Target, an Lsr2 family protein from Corynebacterium: MARREVTQYFDDLDNSLLADGDVNIIDFSIGGVDYTMELGPENKRKFDDAIAPFIAVARRATKRASGRKSTASSGNAARNKRIREWAHENNIAVSERGRISADVVEQFNKATNSRA

Starting binder, a 64-residue miniprotein: SNVRIRVDPNSDDDDDLNLLAAGAIIAAATVLLPSAKNPRTRRKLEEIIRRARDAYERIKRRKS

Predicted complex (target, then binder):
Amino acid sequence: MARREVTQYFDDLDNSLLADGDVNIIDFSIGGVDYTMELGPENKRKFDDAIAPFIAVARRATKRASGRKSTASSGNAARNKRIREWAHENNIAVSERGRISADVVEQFNKATNSRA
Amino acid sequence: SNVRIRVDPNSDDDDDLNLLAAGAIIAAATVLLPSAKNPRTRRKLEEIIRRARDAYERIKRRKS
């Protein structure tokens, strides 16, 4: 007969027993000291609500800091890649990042007989 | 792990994010404190708040 192990989790704040799908693990570190909390759904919701404004600001700051110096052109990423590849093959100078000049786009359109 | 937050007051790596992380920890621990049913857990949350406030002030002084 096979041996089975059962692990039980408890909410660290109120000591309630947690069902398998209800365990939320929160890890954080302050100055090299690590903390871990296991929270049930109610306490996890309180945690999420409390940090939500900070997460929103952090996401905006991270996007600005990590590479959003160029225009926001995520919807055209594939098209811009095609234009840059074409320009490279045709020895036309184009930046590796950021906005593609209107002159380069116009040359691409004429050469490929397409709208980009 | 569902959530991971790191605050390093001694590193000058991305001070703005470290300030936000410290603020988030303070806010979360303060909100959760009433849910703590026993004195040991309450003291742990109070320690977390104190350390996060200290980290926040250290980073803020470096930026000023």

The site combined an exposed strand edge, target I25 to G31, with a hydrophobic surface formed by target F28, I30, F47 and F54. The binder's first strand paired with that edge, its first helix lay along the target helix bearing F47 and F54, and its second helix reached target Y35. A binder loop met target L13.

All structures and changes in binding described here were computed, not measured. Each round mutated the best design so far, called the parent.

## Round 1: P34E+N38K

Binder P34 had no steady target contact, and N38 only grazed target N15. With P34E+N38K, predicted binding rose, and the variant became the parent. K38 rested against target N15, while E34 made no steady contact. Farther away, binder S1 paired with the backbone of target I25, and binder I5 met target F28. A better-seated strand may have helped, but neither mutation could be credited alone.

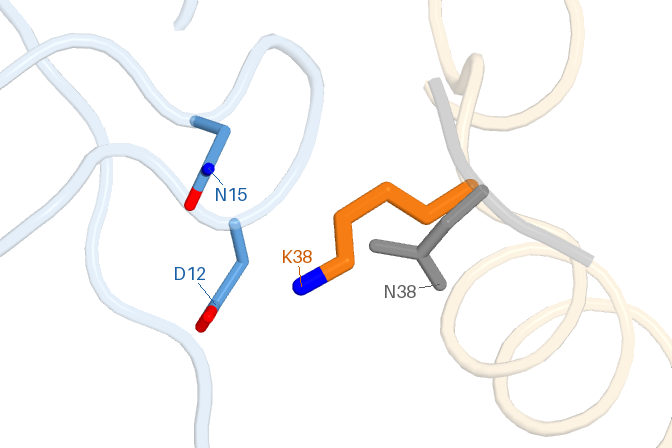
N38K beside target D12 and N15, with the old binder laid onto the new pose; old side chains are gray, new ones orange and target residues blue. In every panel, a dashed line is a polar contact in that particular model; only those that persist from model to model count as bonds in the text.

## Round 2: I5K+V7A

Binder I5 and V7 formed backbone hydrogen bonds along target D27, S29 and G31, and the I5 side chain lay against target F28 and F47. Introducing I5K+V7A was predicted to weaken binding greatly. No reliable pose emerged. Lysine probably brought a charge into an aromatic pocket, while alanine is a poorer strand former than valine.

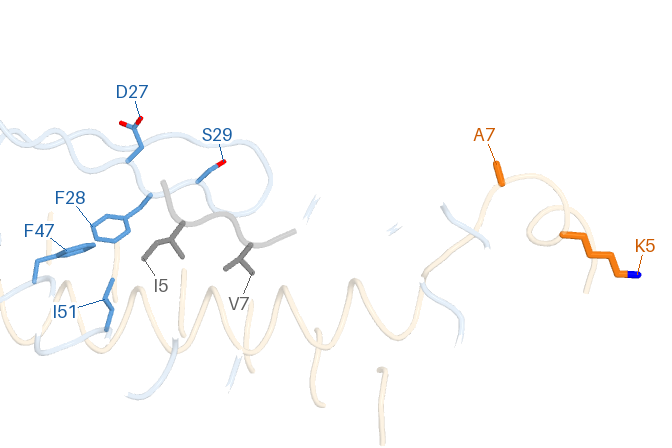
I5K+V7A laid onto the parent's pose, near target D27, F28, S29 and F47.

## Round 3: L20I+S35A

Binder L20 touched target V57 and A58, and S35 hydrogen-bonded to target K46. Following L20I+S35A, the target was predicted to be bound better, and both mutations were kept. I20 added a contact with target F54, and binder A28 reached target F28, while A35 gave up the hydrogen bond. Isoleucine's branching may have suited this surface, though alanine's preference for helices could also have contributed.

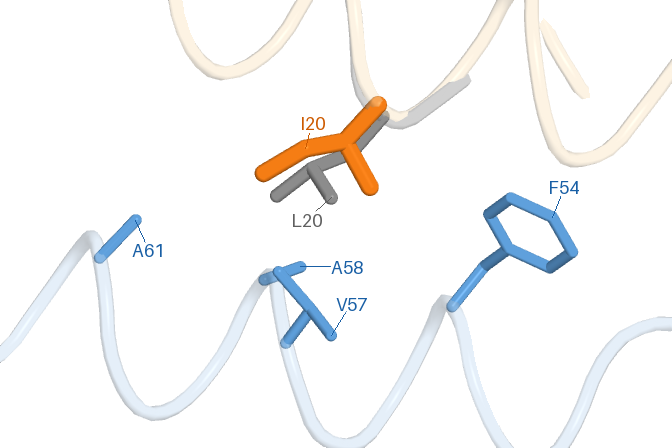
L20I among target F54, V57, A58 and A61.

## Round 4: K38N+K44R

Binder K38 leaned on target N15, and binder K44 hydrogen-bonded to the backbone of target T36. The K38N+K44R variant was predicted to be on par with the parent, which was retained. R44 preserved its bond, while N38 bonded to target N15 and the backbone of target L13. These added polar contacts apparently brought little net benefit.

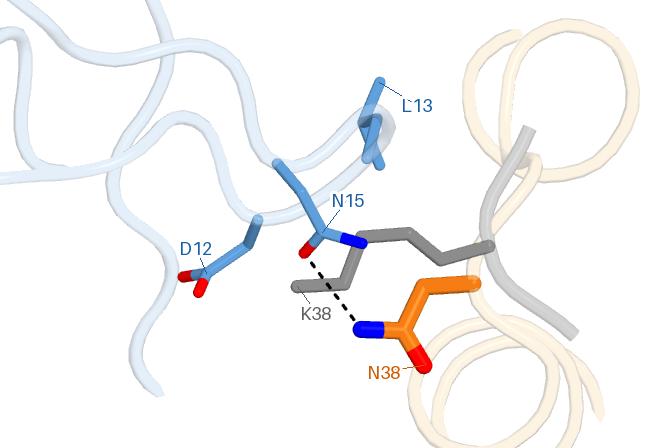
K38N beside target D12, L13 and N15.

## Round 5: G23M+A27M

Binder G23 brushed target F54, and A27 sat against it. After G23M+A27M, modelled binding remained comparable, and the parent stood. Both methionines touched target F54, and M27 also reached target A50. These positions seemed to have room for flexible side chains without forming a pocket that rewarded them.

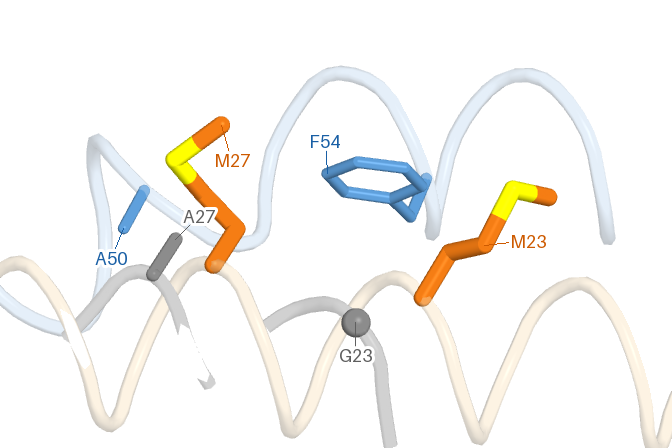
G23M+A27M beside target A50 and F54.

## Round 6: D14Y+A24L

Binder D14 had no steady partner, whereas A24 lay against target F54. For predicted binding, D14Y+A24L was detrimental. Y14 found no partner either. L24 touched target I51, F54 and I55, but binder A28 lost target F28. The larger side chain may have propped the helix away from the surface.

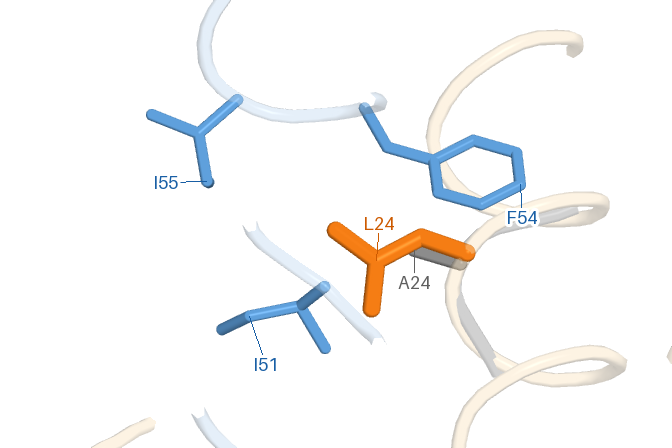
A24L among target I51, F54 and I55.

## Round 7: D14E+A24G+R51L

Binder D14 was free of steady contacts, and A24 touched target F54. Binder R51 lay across target I30, V33 and Y35, hydrogen-bonding to Y35 and the I30 backbone. With D14E+A24G+R51L, predicted binding dropped. E14 remained free, G24 scarcely reached the target, and L51 kept the nonpolar contacts but lost the hydrogen bonds. Either the missing methyl group or the missing polar tip could have been responsible.

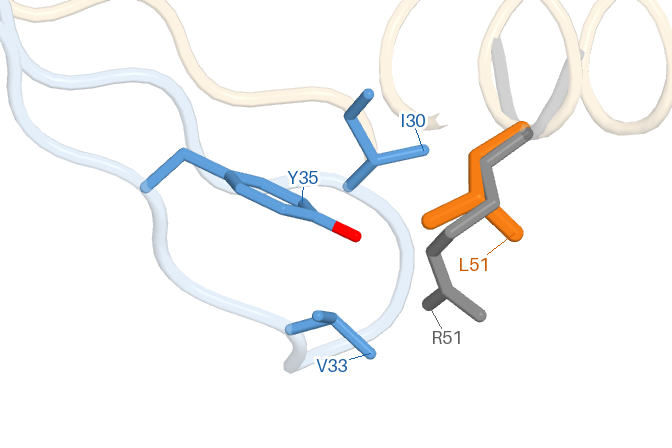
R51L against target I30, V33 and Y35.

## Round 8: A28K+A52N

Binder A28 nestled against target F28 and F47, while A52 was at the fringe of target I30. Introducing A28K+A52N was expected to weaken binding severely. The variant had no dependable pose. A long, charged lysine was probably hard to accommodate where a methyl group had fitted between the helix and the aromatic rings.

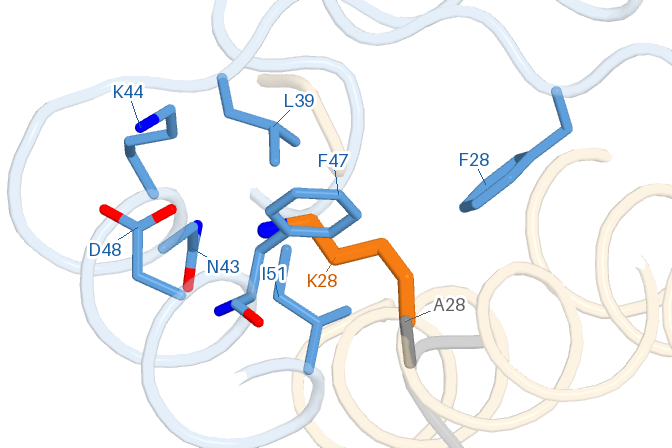
A28K laid onto the parent's pose, near target F28, F47 and I51.

## Round 9: R4I+A28G

Binder R4 rested on target D27, and A28 on target F28 and F47. Following R4I+A28G, the target was predicted to be bound less well. Both replacements made only glancing contact, and the binder strand lost contacts with target I25, I26 and F47. Glycine probably left a gap and made the helix less stable, while isoleucine removed a positive charge beside an aspartate.

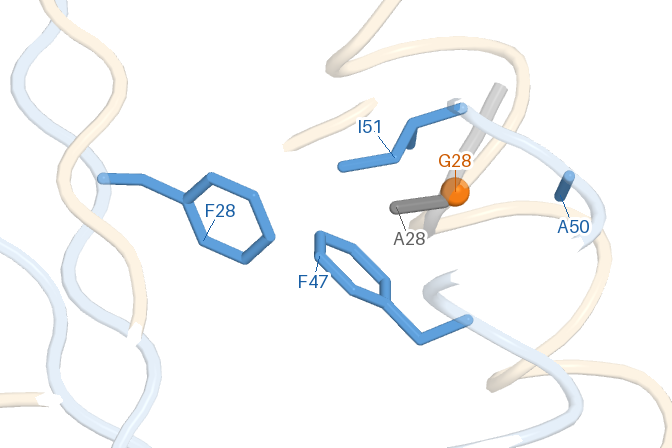
A28G near target F28, F47, A50 and I51.

## Round 10: D13G+L17E

Binder D13 had no steady target contact, and L17 touched target A58. The D13G+L17E variant was predicted to match the parent and was not kept. G13 remained uninvolved, and E17 merely skimmed target T62. The leucine contact, at the end of the hydrophobic surface, appeared dispensable.

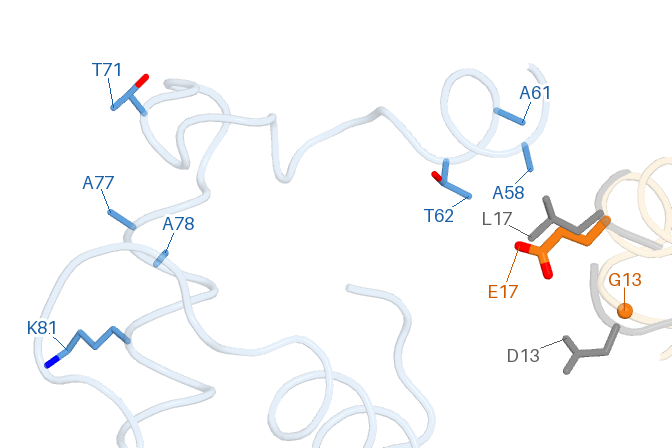
D13G+L17E with target A58, A61 and T62.

## Round 11: I5V+A35K+T41K

Binder I5 touched target F28 and F47, A35 lay loosely near target L13, N43 and K46, and T41 contacted target L13 and the D12 backbone. After I5V+A35K+T41K, modelled binding deteriorated sharply. V5 kept the strand pairing but lost target F47, and K35 placed its charge near target K46. A new salt bridge from K41 to target D12 apparently could not offset poorer packing, repulsion or both.

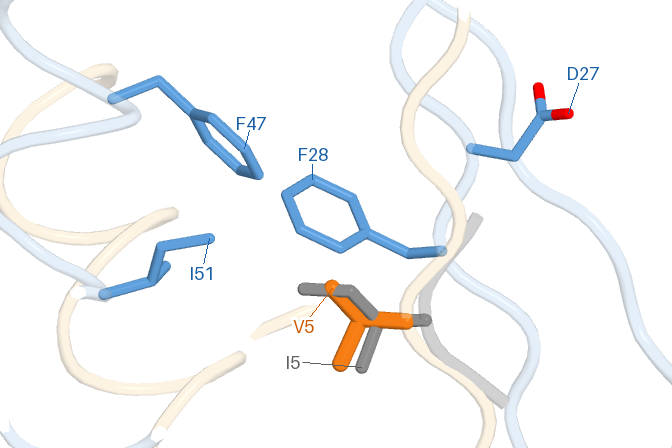
I5V near target D27, F28, F47 and I51.

## Round 12: R6D+I20E

Binder R6 lay against target S29, and I20 covered target F54, V57 and A58. For predicted binding, R6D+I20E was strongly detrimental. D6 still touched target S29, but E20 retained only target V57, and binder I5 and A28 each lost an aromatic contact. A carboxylate probably suited the nonpolar patch badly, and aspartate may also have weakened the strand.

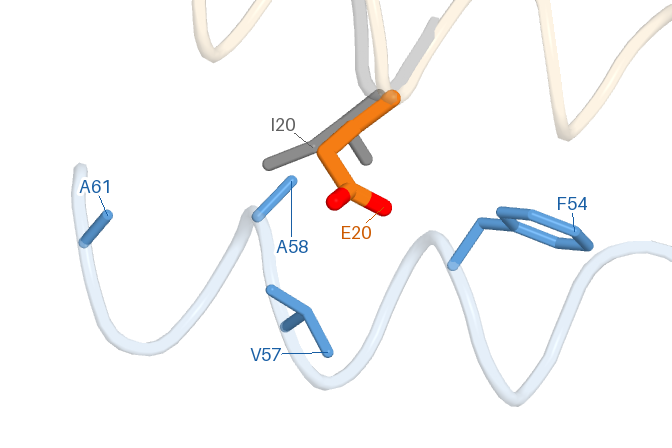
I20E among target F54, V57, A58 and A61.

## Round 13: L32D+E47Y

Binder L32 fitted among target L13, L39 and F47, and binder E47 touched and hydrogen-bonded to target Y35. With L32D+E47Y, predicted binding fell steeply. No trustworthy pose was obtained. Burying aspartate in a hydrophobic cluster was the likelier cause, although the change beside target Y35 was not tested separately.

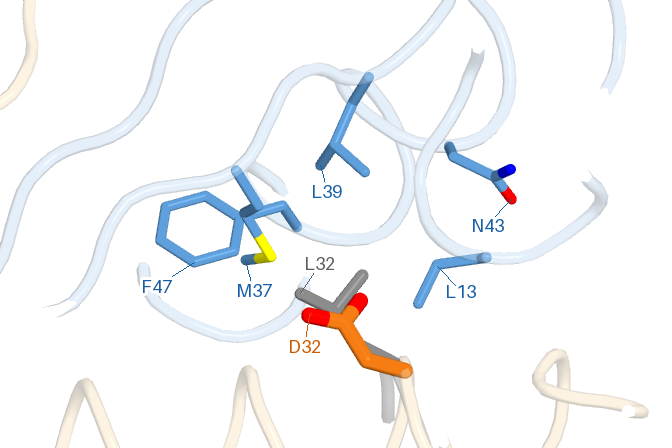
L32D among target L13, M37, L39, N43 and F47.

## Round 14: R6S+K38N+K63L

Binder R6 touched target S29, K38 touched target N15, and K63 had no steady contact. Introducing R6S+K38N+K63L was predicted to improve binding, and this variant became the parent. S6 barely reached target S29, N38 bonded to target L13 and N15 as before, and L63 stayed clear. Binder V7 gained target I30. Since K38N had brought no gain in round 4, R6S or K63L may have mattered more, though the contacts did not show how.

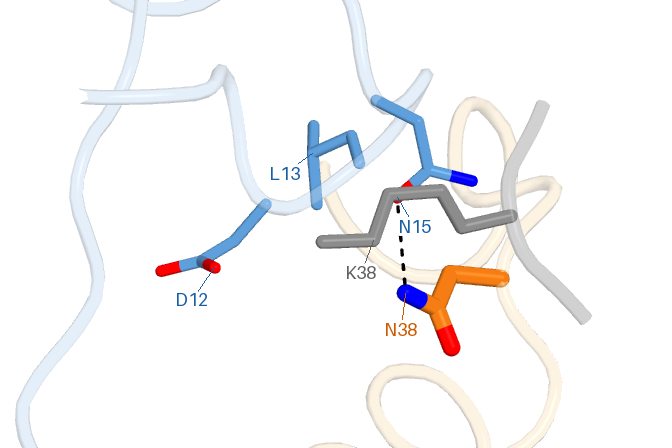
K38N with target D12, L13 and N15.

## Round 15: R4K+I5Q

Binder R4 now touched target D27, hydrogen-bonded to target S29 and formed a salt bridge with target D34. Binder I5 paired with the target strand and met its F28 and the helical F47. Following R4K+I5Q, the target was predicted to be bound far worse. The pose shifted, K4 had no steady partner, and Q5 lost both pairing and aromatic contacts. The strand had probably lost anchors on both faces.

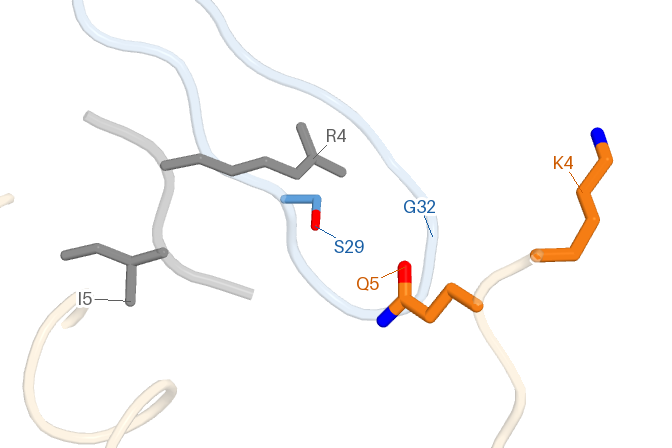
R4K+I5Q near target S29 and G32, with the old binder laid onto the new pose.

## Round 16: N2G+V3L

Binder N2 lay against target I25, while V3 paired with target I25 and D27 and touched target I26 and F47. The N2G+V3L variant was predicted to be a poorer binder. G2 made little contact, L3 kept only target D27 and F47, and binder S1 lost its backbone pairing. Flexible glycine and the loss of valine's beta branch may have frayed the strand's end.

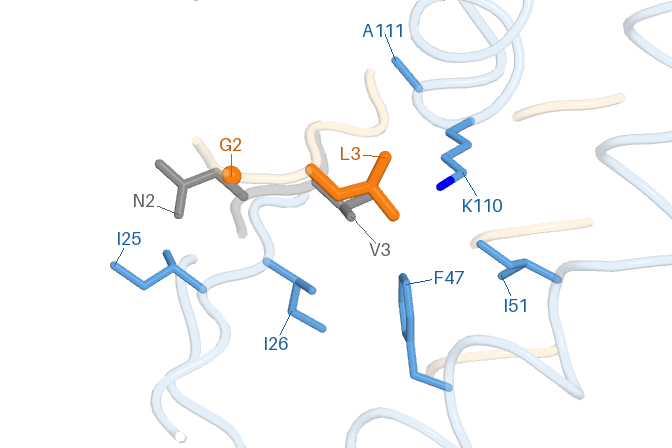
N2G+V3L near target I25, I26 and F47, with the old binder laid onto the new pose.

## Round 17: S1M+K37Y+K44T

Binder S1 hydrogen-bonded to target N24 and the I25 backbone, and K37 to the backbone of target L13. Binder K44 lay along target Y35 and bonded to the T36 backbone. After S1M+K37Y+K44T, computed binding deteriorated greatly. M1 and Y37 kept their backbone bonds, and Y37 added target D14. However, M1 lost target N24, and T44 hardly reached target Y35 and no longer bonded to T36. These lost polar contacts may have contributed, but did not clearly explain so large a drop.

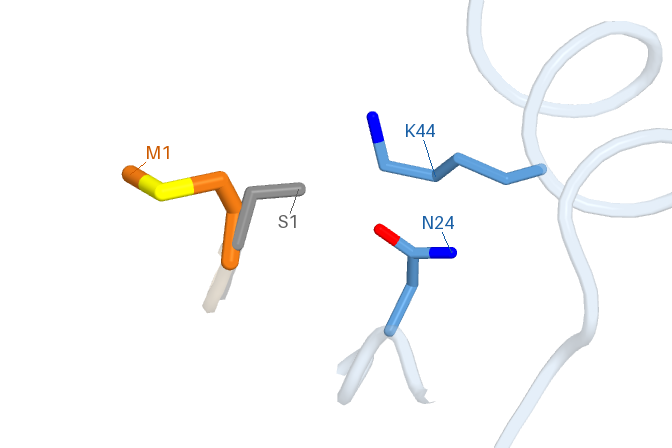
S1M beside target N24 and K44.

## Round 18: S6R+I20L+G23L

Binder S6 grazed target S29, I20 covered target F54, V57 and A58, and G23 brushed F54. For predicted binding, S6R+I20L+G23L was detrimental. The pose shifted, R6 regained target S29, and both leucines touched only target F54. Two of the mutations reversed changes from earlier improvements, which was consistent with those changes being useful but isolated neither.

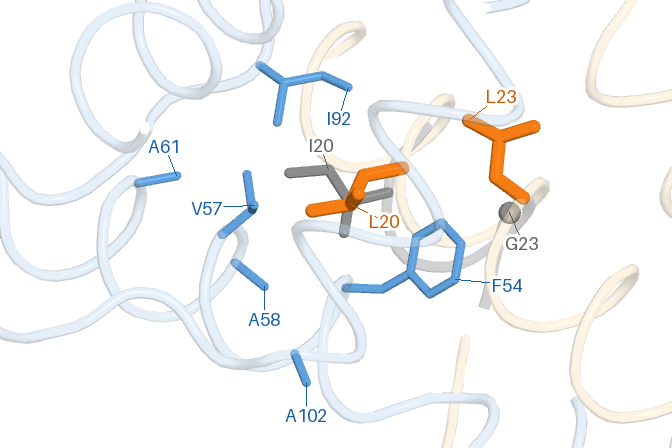
I20L+G23L near target F54, V57, A58 and A61.

## Round 19: I5L+I48A

Binder I5 touched target F28 and F47, and I48 touched target F28 and Y35. With I5L+I48A, predicted binding dropped sharply. A48 retained its partners, though with a much smaller side chain. L5 kept its backbone pairing but lost both rings, and binder V3 and V7 lost contacts too. Hydrophobicity alone seemed insufficient at position 5, although the cavity left by I48A could have shared the blame.

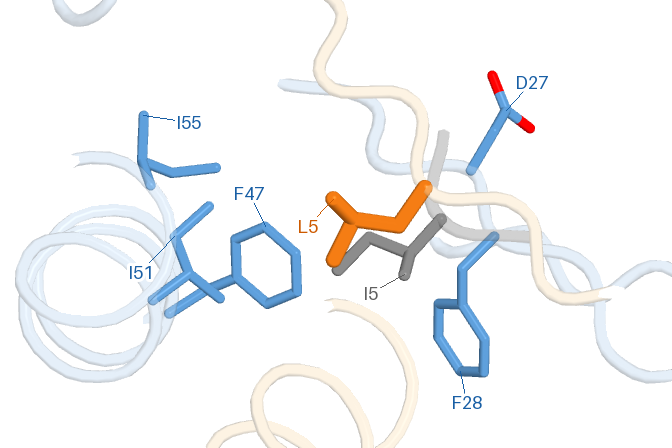
I5L near target D27, F28, F47 and I51.

## What the predictions favored

The best design came from round 14 and was predicted to bind far better than the start, with a confidently modelled interface. It carried R6S+L20I+P34E+S35A+K63L, position 38 having returned to asparagine.

Final binder: SNVRISVDPNSDDDDDLNLIAAGAIIAAATVLLEAAKNPRTRRKLEEIIRRARDAYERIKRRLS

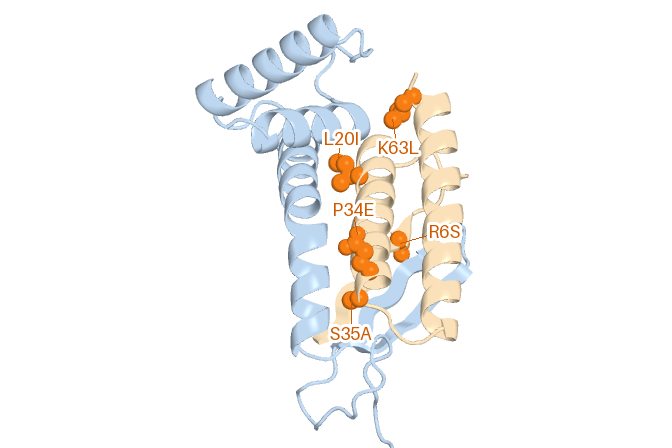
The final complex, with the target pale blue, the binder pale orange and side chains that differ from the start as orange spheres.

Because mutations always came in groups, preferences at single positions remained inferences. The predictions favored a binder strand paired along target I25 to G31, with beta-branched V3, I5 and V7. Every variant that replaced I5 fared far worse, even those with valine or leucine.

On the binder's first helix, they favored isoleucine at 20 against target F54, V57 and A58, alanine at the close-fitting positions 24 and 28, and leucine at 32 among target L13, L39 and F47. Around target Y35, the best design kept hydrophobic I48 and the long, hydrogen-bonding K44, E47 and R51. Binder positions 13, 17, 23 and 27 appeared more tolerant.

The changes to avoid, by these predictions, were charges at binder positions 5, 20, 28 and 32, bulk or glycine at 24 and 28, a positive charge at 35 beside target K46, and anything that loosened the strand pairing.